Scientist: The target is Flavodoxin-1 from Bacillaceae: MKLTIVYSSISGNTEELAHMIMEQFKLKGLDIACYRVEDFPLHLLPTFDGLLIGTYTWGDGEVPLEMIPLQTQLNSRSWEHLITGVFGTGDSFYPKFCGAVNAFRDSLKDKTNLAVTLKVELLPQESDMGRIATFVDRIIERMSILA

The starting minibinder is: MIDLSRLSRREIRRLYREIKDEIRREFAREIFGDPDAPFPPNVDEIYRPDGSPKPFSPGDFDSEEFDRRYREYYREYFRRYYGDEVDRELKQYQ

Co-folded model of the target and the binder:
């Protein structure tokens, strides 16, 4: 099972969340790659069994520009065997909280084996660990079904 | 009065989240009588292997009207106890 996180972050909140997720996988004895989206070799996407997408929300609920190539690749064909999860951070003060997470969710749910989403308010805290653990557990459970 | 110039970027982001939690709890106390009452938008989605979502019902509030009321409450609370200058500074770190 080859699993990767691919994320974008501007203030550091989404990056922190990505690292917390990665650490939960490592604590369970599972290897996971972690790429900033700008550094992710998109042509290698078919070699992965699982993709965890981390995104912040830009503008009026929009996907950040640097995430668009990944979204386009995911929309370009069916990825029936690709297990996916989407996570992100946002600020509930603004309308369309974590709108980019929703946009990726909508791209993925008919094209991939989507398991779970996770939307965190601002900088992740210890109080978010239960929800982070659930996100990780849903991915692992889905991987076990397909194994 | 909070002096942001003495804090690291990570400390400022943590402070902003702590203030958000405070305001959320006070709003929940006023509206539901329970500072720990759950309300949108912190609803995560879990999908079954057949692709169907697991149903959830966190309380059927009009989410748009509820979000508007929450944002209005947040703005007034923040202005009253922290001030507009601090609000603008903290939002640079979201």
């Amino acid at each position: 099972m080859k699993l990767t996180i691919v994320y974008s972050s501007i203030s550091g909140n989404t990056e922190e969340l990505a690292h917390m997720i990665m650490e939960q996988f490592k604590l369970k004895g599972l290897d996971i790659a972690c790429y900033r989206v700008e550094d992710f070799p998109l042509h290698l996407l078919p070699t992965f069994d699982g993709l965890l997408i981390g995104t912040y929300t830009w503008g009026d609920g929009e996907v950040p520009l640097e995430m668009i190539p990944l979204q386009t690749q995911l929309n370009s064909r069916s990825w029936e065997h690709l297990i996916t999860g989407v996570f992100g951070t946002g600020d509930s003060f603004y309308p369309k909280f974590c709108g980019a997470v929703n946009a990726f969710r909508d791209s993925l749910k008919d094209k991939t084996n989507l398991a779970v989403t996770l939307k965190v308010e601002l900088l992740p805290q210890e109080s978010d660990m239960g929800r982070i653990a659930t996100f990780v557990d849903r991915i692992i459970e889905r991987m076990s079904i397909l194994a | 009065m909070i002096d942001l110039s003495r804090l690291s970027r990570r400390e400022i982001r943590r402070l902003y989240r702590e203030i958000k939690d405070e305001i959320r709890r006070e709003f929940a106390r006023e509206i539901f009588g329970d500072p720990d009452a759950p309300f949108p938008p912190n609803v995560d989605e879990i999908y079954r292997p057949d692709g169907s979502p697991k149903p959830f019902s966190p309380g059927d509030f009009d989410s748009e009207e509820f979000d508007r009321r929450y944002r209005e409450y947040y703005r007034e609370y923040f202005r009253r106890y922290y001030g507009d200058e601090v609000d603008r500074e903290l939002k640079q770190y979201q």

Colleague: All structures and binding changes here come from a model's prediction for each variant, not from measurement.

Scientist: For the first round, what does P49D in the binder do to affinity?

Colleague: It leaves predicted affinity about the same, so the start remains the parent sequence. The loop proline rests against target Ile145, whereas aspartate forms salt bridges with target Arg138 and Arg142. The new charge pairs may simply offset the lost packing.

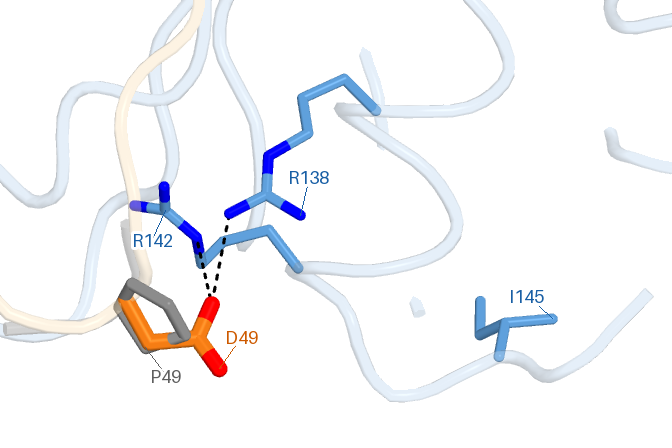
P49D is shown with the old side chain gray, the new one orange, and target Arg138, Arg142 and Ile145 blue. Here and below, any dashes link polar atoms that lie close in one sampled model; the discussion ignores those that don't recur across predictions.

Scientist: True or false: E45Y weakens binding.

Colleague: False, predicted binding strengthens, and E45Y joins the parent sequence. This strand position keeps its backbone hydrogen bonds to target Thr117 but loses its packing and a salt bridge to target Arg105. Binder Phe56 now meets target Arg131 and Thr134, so the benefit may be indirect.

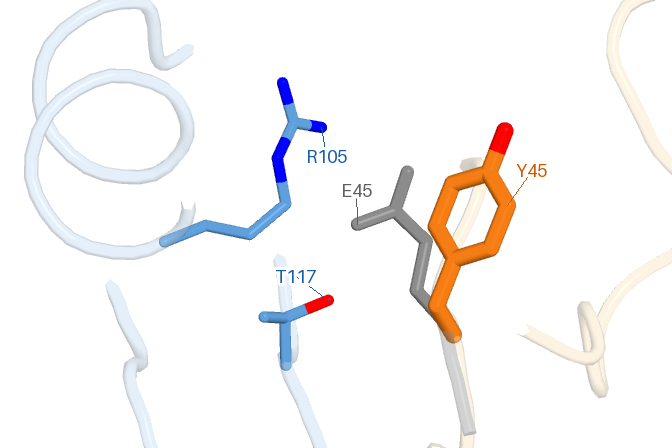
E45Y is shown with target Arg105 and Thr117.

Scientist: What consequence does R13L have?

Colleague: Modelled binding becomes weaker. In the binder's first helix, Arg13 hydrogen-bonds to target Ser11 and Asn13 and pairs with target Glu16. Leucine keeps only the contact with target Leu123, suggesting that this site needs arginine's polar tip.

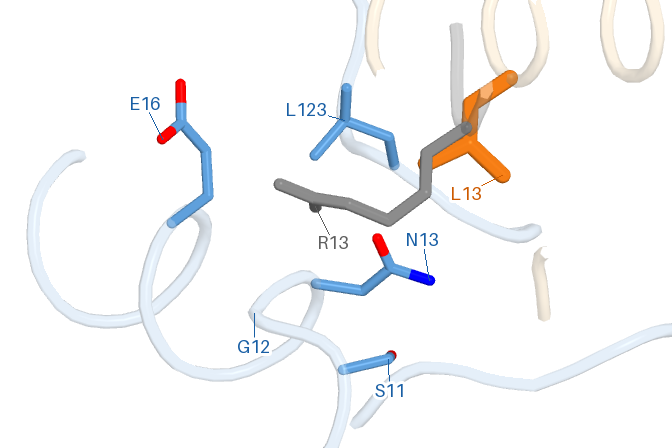
R13L is shown with target Ser11, Asn13, Glu16 and Leu123.

Scientist: What would you anticipate from R17H?

Colleague: A large decline in predicted binding. Arg17, one helical turn along, hydrogen-bonds to the target's Ser127 and the backbone of its Glu121 and Leu123, and pairs with its Asp128. With histidine, the binder cannot be placed reliably, perhaps because a short, mostly neutral ring cannot span those partners.

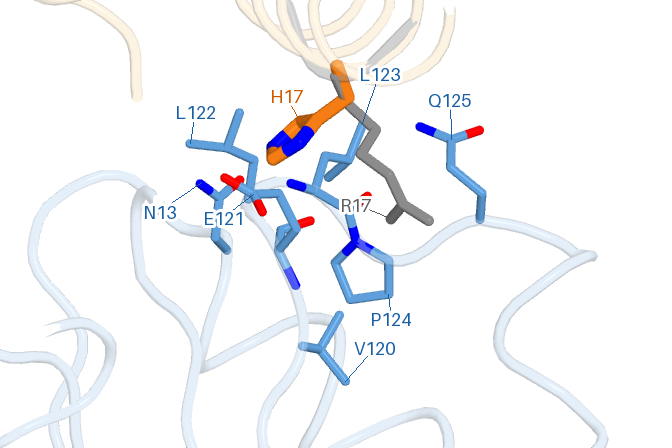
R17H is laid onto the parent's pose beside target Glu121, Leu122 and Leu123.

Scientist: What does Y47E do to affinity?

Colleague: It reduces predicted affinity. This strand tyrosine lies against target Arg105, Leu114 and Ala115, pairing backbones with the last. Glutamate makes no lasting contact, and binder Asp44 loses contacts too. The ring probably helps seat the strand.

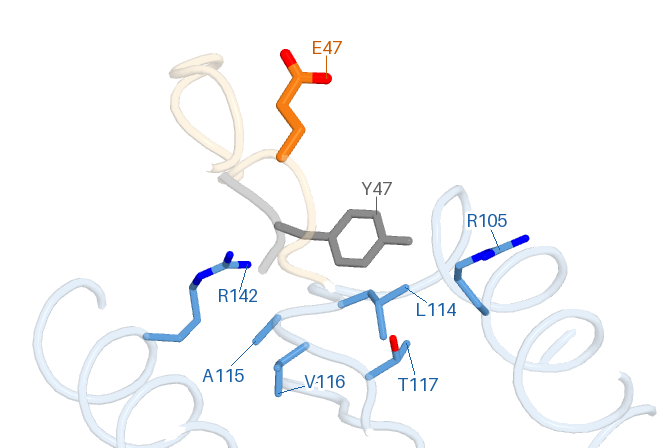
Y47E is shown with target Arg105, Leu114, Ala115 and Arg142.

Scientist: True or false: Q94Y makes a weaker binder.

Colleague: True, in the prediction. The binder's terminal residue keeps its contacts with target Ser11 and Leu122 and adds target Gly90 and Asp91, while binder Phe56 loses target Arg131. These contacts don't readily explain the decline.

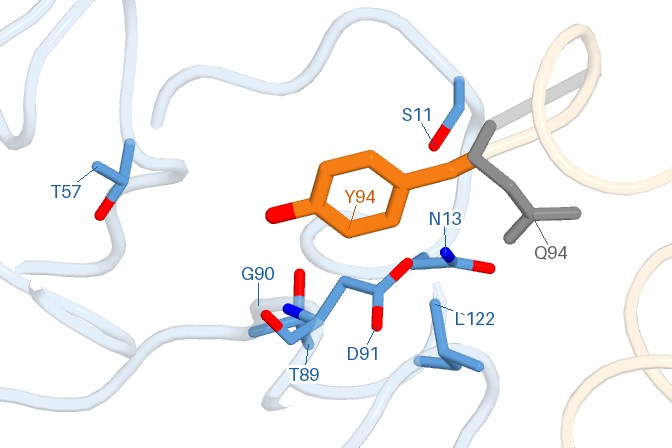
Q94Y is shown with target Ser11, Gly90, Asp91 and Leu122.

Scientist: How does R17Q affect binding?

Colleague: Computed binding becomes far weaker, and no dependable arrangement emerges. Glutamine can donate hydrogen bonds, but it is shorter than arginine and has no charge to offer target Asp128. Polarity alone seems insufficient.

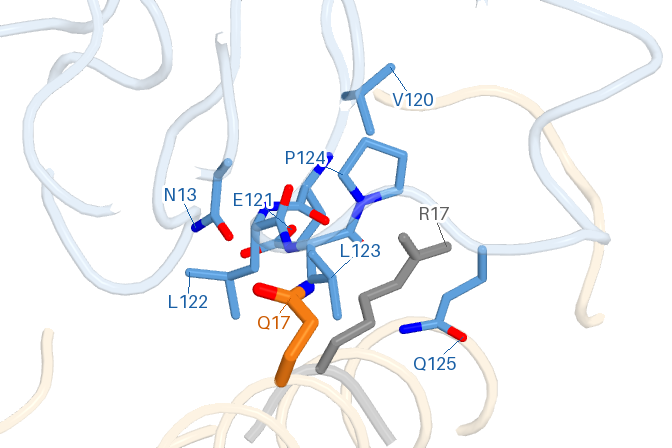
R17Q is laid onto the parent's pose near target Glu121, Leu123 and Gln125.

Scientist: And what would you expect of R17V?

Colleague: A steep predicted decline, with the binder's placement uncertain. Valine is small, branched and poorly suited to helices, and its side chain can supply none of arginine's hydrogen bonds to the target loop.

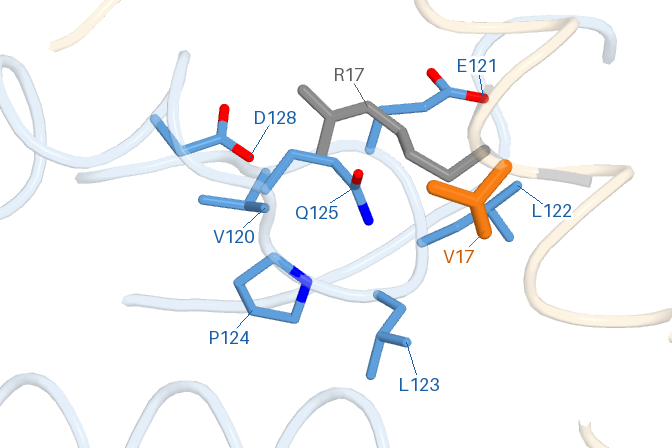
R17V is shown with target Glu121, Leu123 and Asp128.

Scientist: In the next round, what does Y74Q do to affinity?

Colleague: It raises predicted affinity and enters the parent sequence. In the binder's second helix, tyrosine only leans on target Phe93. Glutamine keeps that contact and hydrogen-bonds to both the backbone and side chain of target Ser92. Binder Phe78 also reaches target Phe93, so the slimmer amide may let the helix fit this loop better.

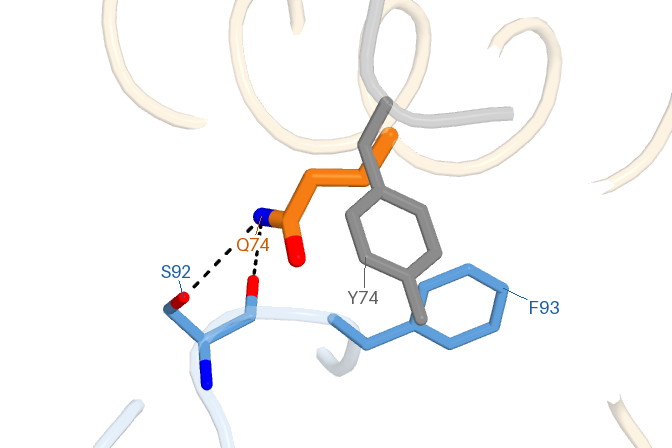
Y74Q is shown with target Ser92 and Phe93.

Scientist: True or false: R17F weakens binding.

Colleague: True, modelled binding falls. Phenylalanine sits against target Leu122 and Leu123, but arginine's hydrogen bonds and salt bridge are gone. Binder Arg10 and Arg13 also lose their salt bridges to target Glu16. Hydrophobic contact apparently replaces only part of arginine's role.

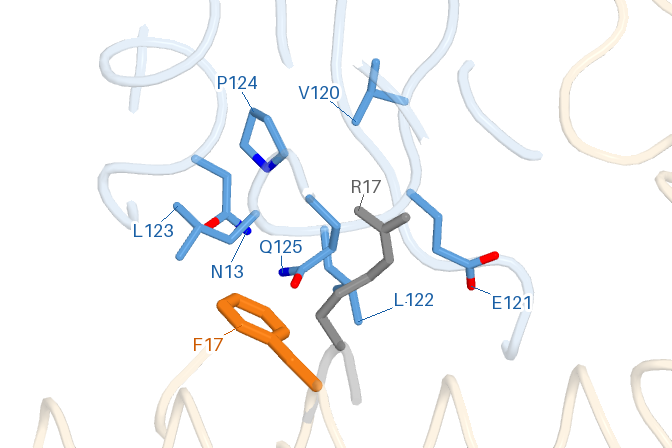
R17F is shown with target Glu121, Leu122 and Leu123.

Scientist: What follows from D44R?

Colleague: Predicted binding becomes weaker. This loop aspartate touches target Leu118, hydrogen-bonds to the backbone of target Lys119 and pairs with target Arg131. Arginine merely rests against that like-charged residue. Binder Tyr47 also loses its pairing with target Ala115, suggesting that the disturbance spreads along the strand.

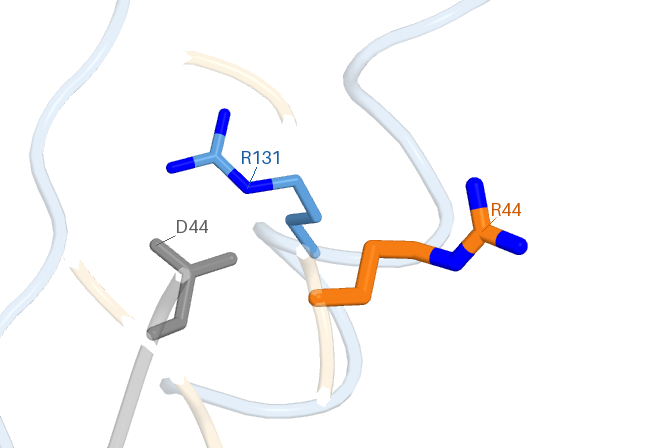
D44R is shown near target Arg131, with the old binder laid onto the new pose.

Scientist: What outcome would you anticipate for N42G?

Colleague: An improvement in predicted binding, so N42G is carried into the parent sequence. The loop asparagine only grazes target Arg131, and glycine hardly reaches target Phe97 and Lys119. Elsewhere, binder Phe56 gains target Val116 and Arg131, and binder Gln94 gains target Leu122. Glycine's backbone freedom may help the binder settle.

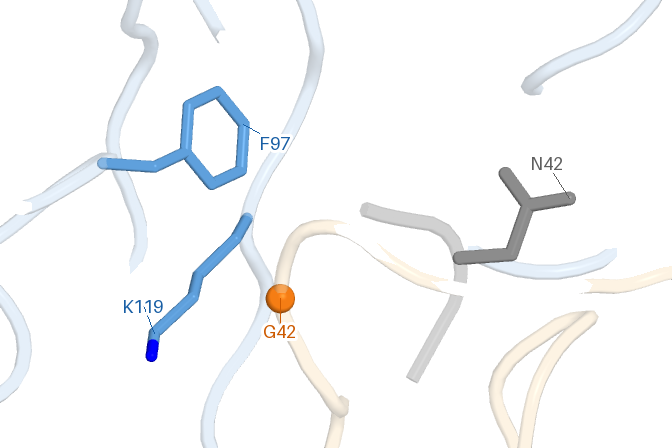
N42G is shown near target Phe97 and Lys119, with the old binder laid onto the new pose.

Scientist: What does D44I do to affinity?

Colleague: It sharply reduces predicted affinity, leaving no trustworthy model of the complex. Isoleucine's side chain can neither hydrogen-bond to target Lys119 nor pair with target Arg131. Together with D44R, this suggests a site suited to a small acid.

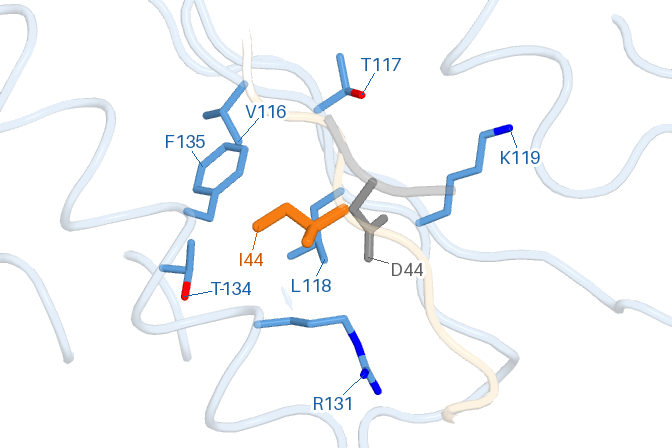
D44I is shown with target Leu118, Lys119 and Arg131.

Scientist: True or false: R17W makes a weaker binder.

Colleague: True, as computed. Tryptophan contacts target Leu122 and Gln125 without restoring the polar network, and both salt bridges to target Glu16 disappear. Like phenylalanine, it costs less than histidine, glutamine or valine, possibly because a large ring preserves some packing.

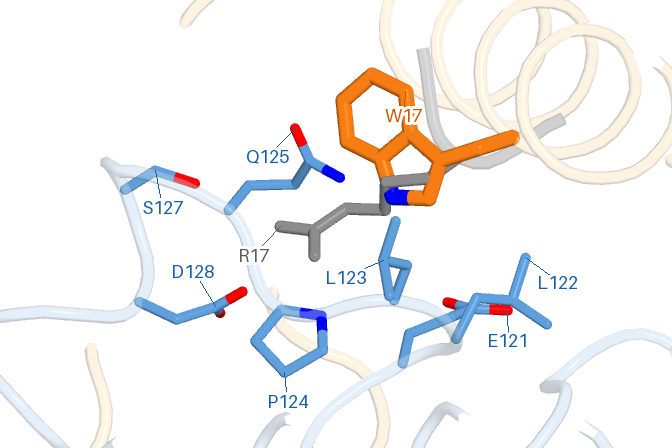
R17W is shown with target Leu122, Gln125, Ser127 and Asp128.

Scientist: What consequence does R71Y have?

Colleague: Predicted binding becomes far weaker. At this second-helix position, both residues lie against target Phe93, Tyr94 and Pro95, so the local contacts don't explain it. Farther away, binder Arg10 loses target Glu16 and binder Arg13 loses its hydrogen bond to target Asn13, hinting that the whole binder shifts.

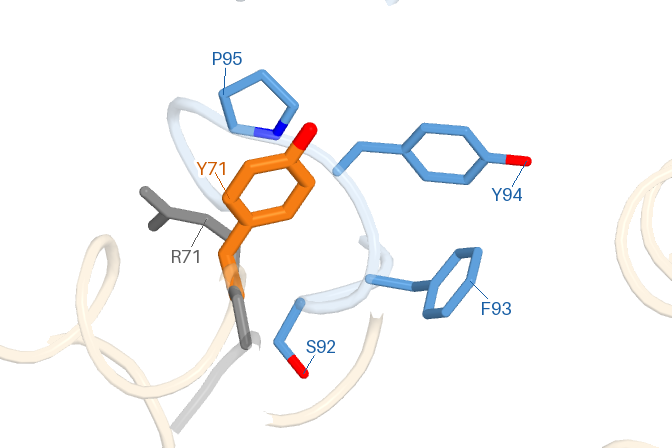
R71Y is shown with target Phe93, Tyr94 and Pro95.

Scientist: What would you expect from K20E?

Colleague: A large decline in modelled binding, with no reliable placement. From the binder's first helix, Lys20 bridges target Asp91 and Glu121 and hydrogen-bonds to target Ser92. Glutamate would put a negative charge between two acids, which probably repel it.

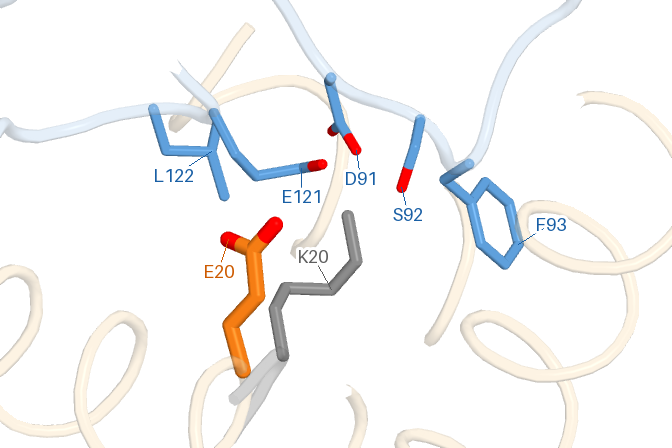
K20E is laid onto the parent's pose beside target Asp91, Ser92 and Glu121.

Scientist: Which variant ranks highest overall?

Colleague: E45Y+Y74Q+N42G, which is predicted to bind far better than the start: MIDLSRLSRREIRRLYREIKDEIRREFAREIFGDPDAPFPPGVDYIYRPDGSPKPFSPGDFDSEEFDRRYREYQREYFRRYYGDEVDRELKQYQ

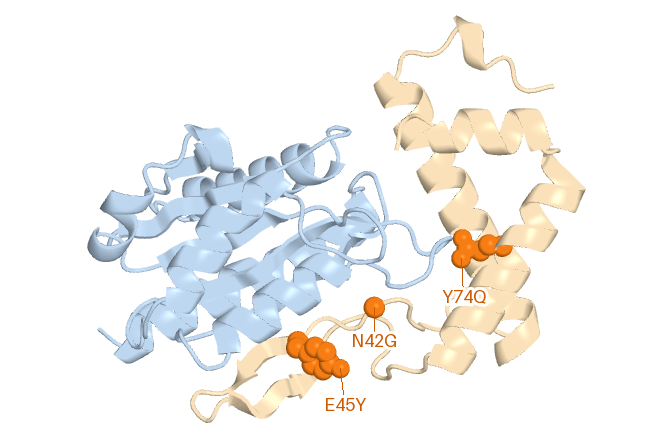
The whole complex is shown with the target pale blue, the binder pale orange, and the side chains that differ from the start as orange spheres.

Scientist: So what does this target want from a binder?

Colleague: The predictions favor long, positive side chains on the binder's first helix: Arg13 for target Asn13 and Glu16, Arg17 for the target's loop backbone and Asp128, and Lys20 between target Asp91 and Glu121. Around the binder's strand, they favor a small acid at 44 facing target Arg131, tyrosines at 45 and 47 with their backbones paired to the target, and a flexible glycine at 42. On the second helix, they favor Arg71 and a slim, hydrogen-bonding Gln74 beside the target loop carrying Ser92 and Phe93.

They argue against reversing the charge at binder positions 20 or 44, trading the charged anchors for hydrophobic or shorter neutral residues, and placing glutamate at 47 or tyrosine at 71 or 94. Extra contacts at one position need not improve predicted binding, so judge each edit across the whole interface.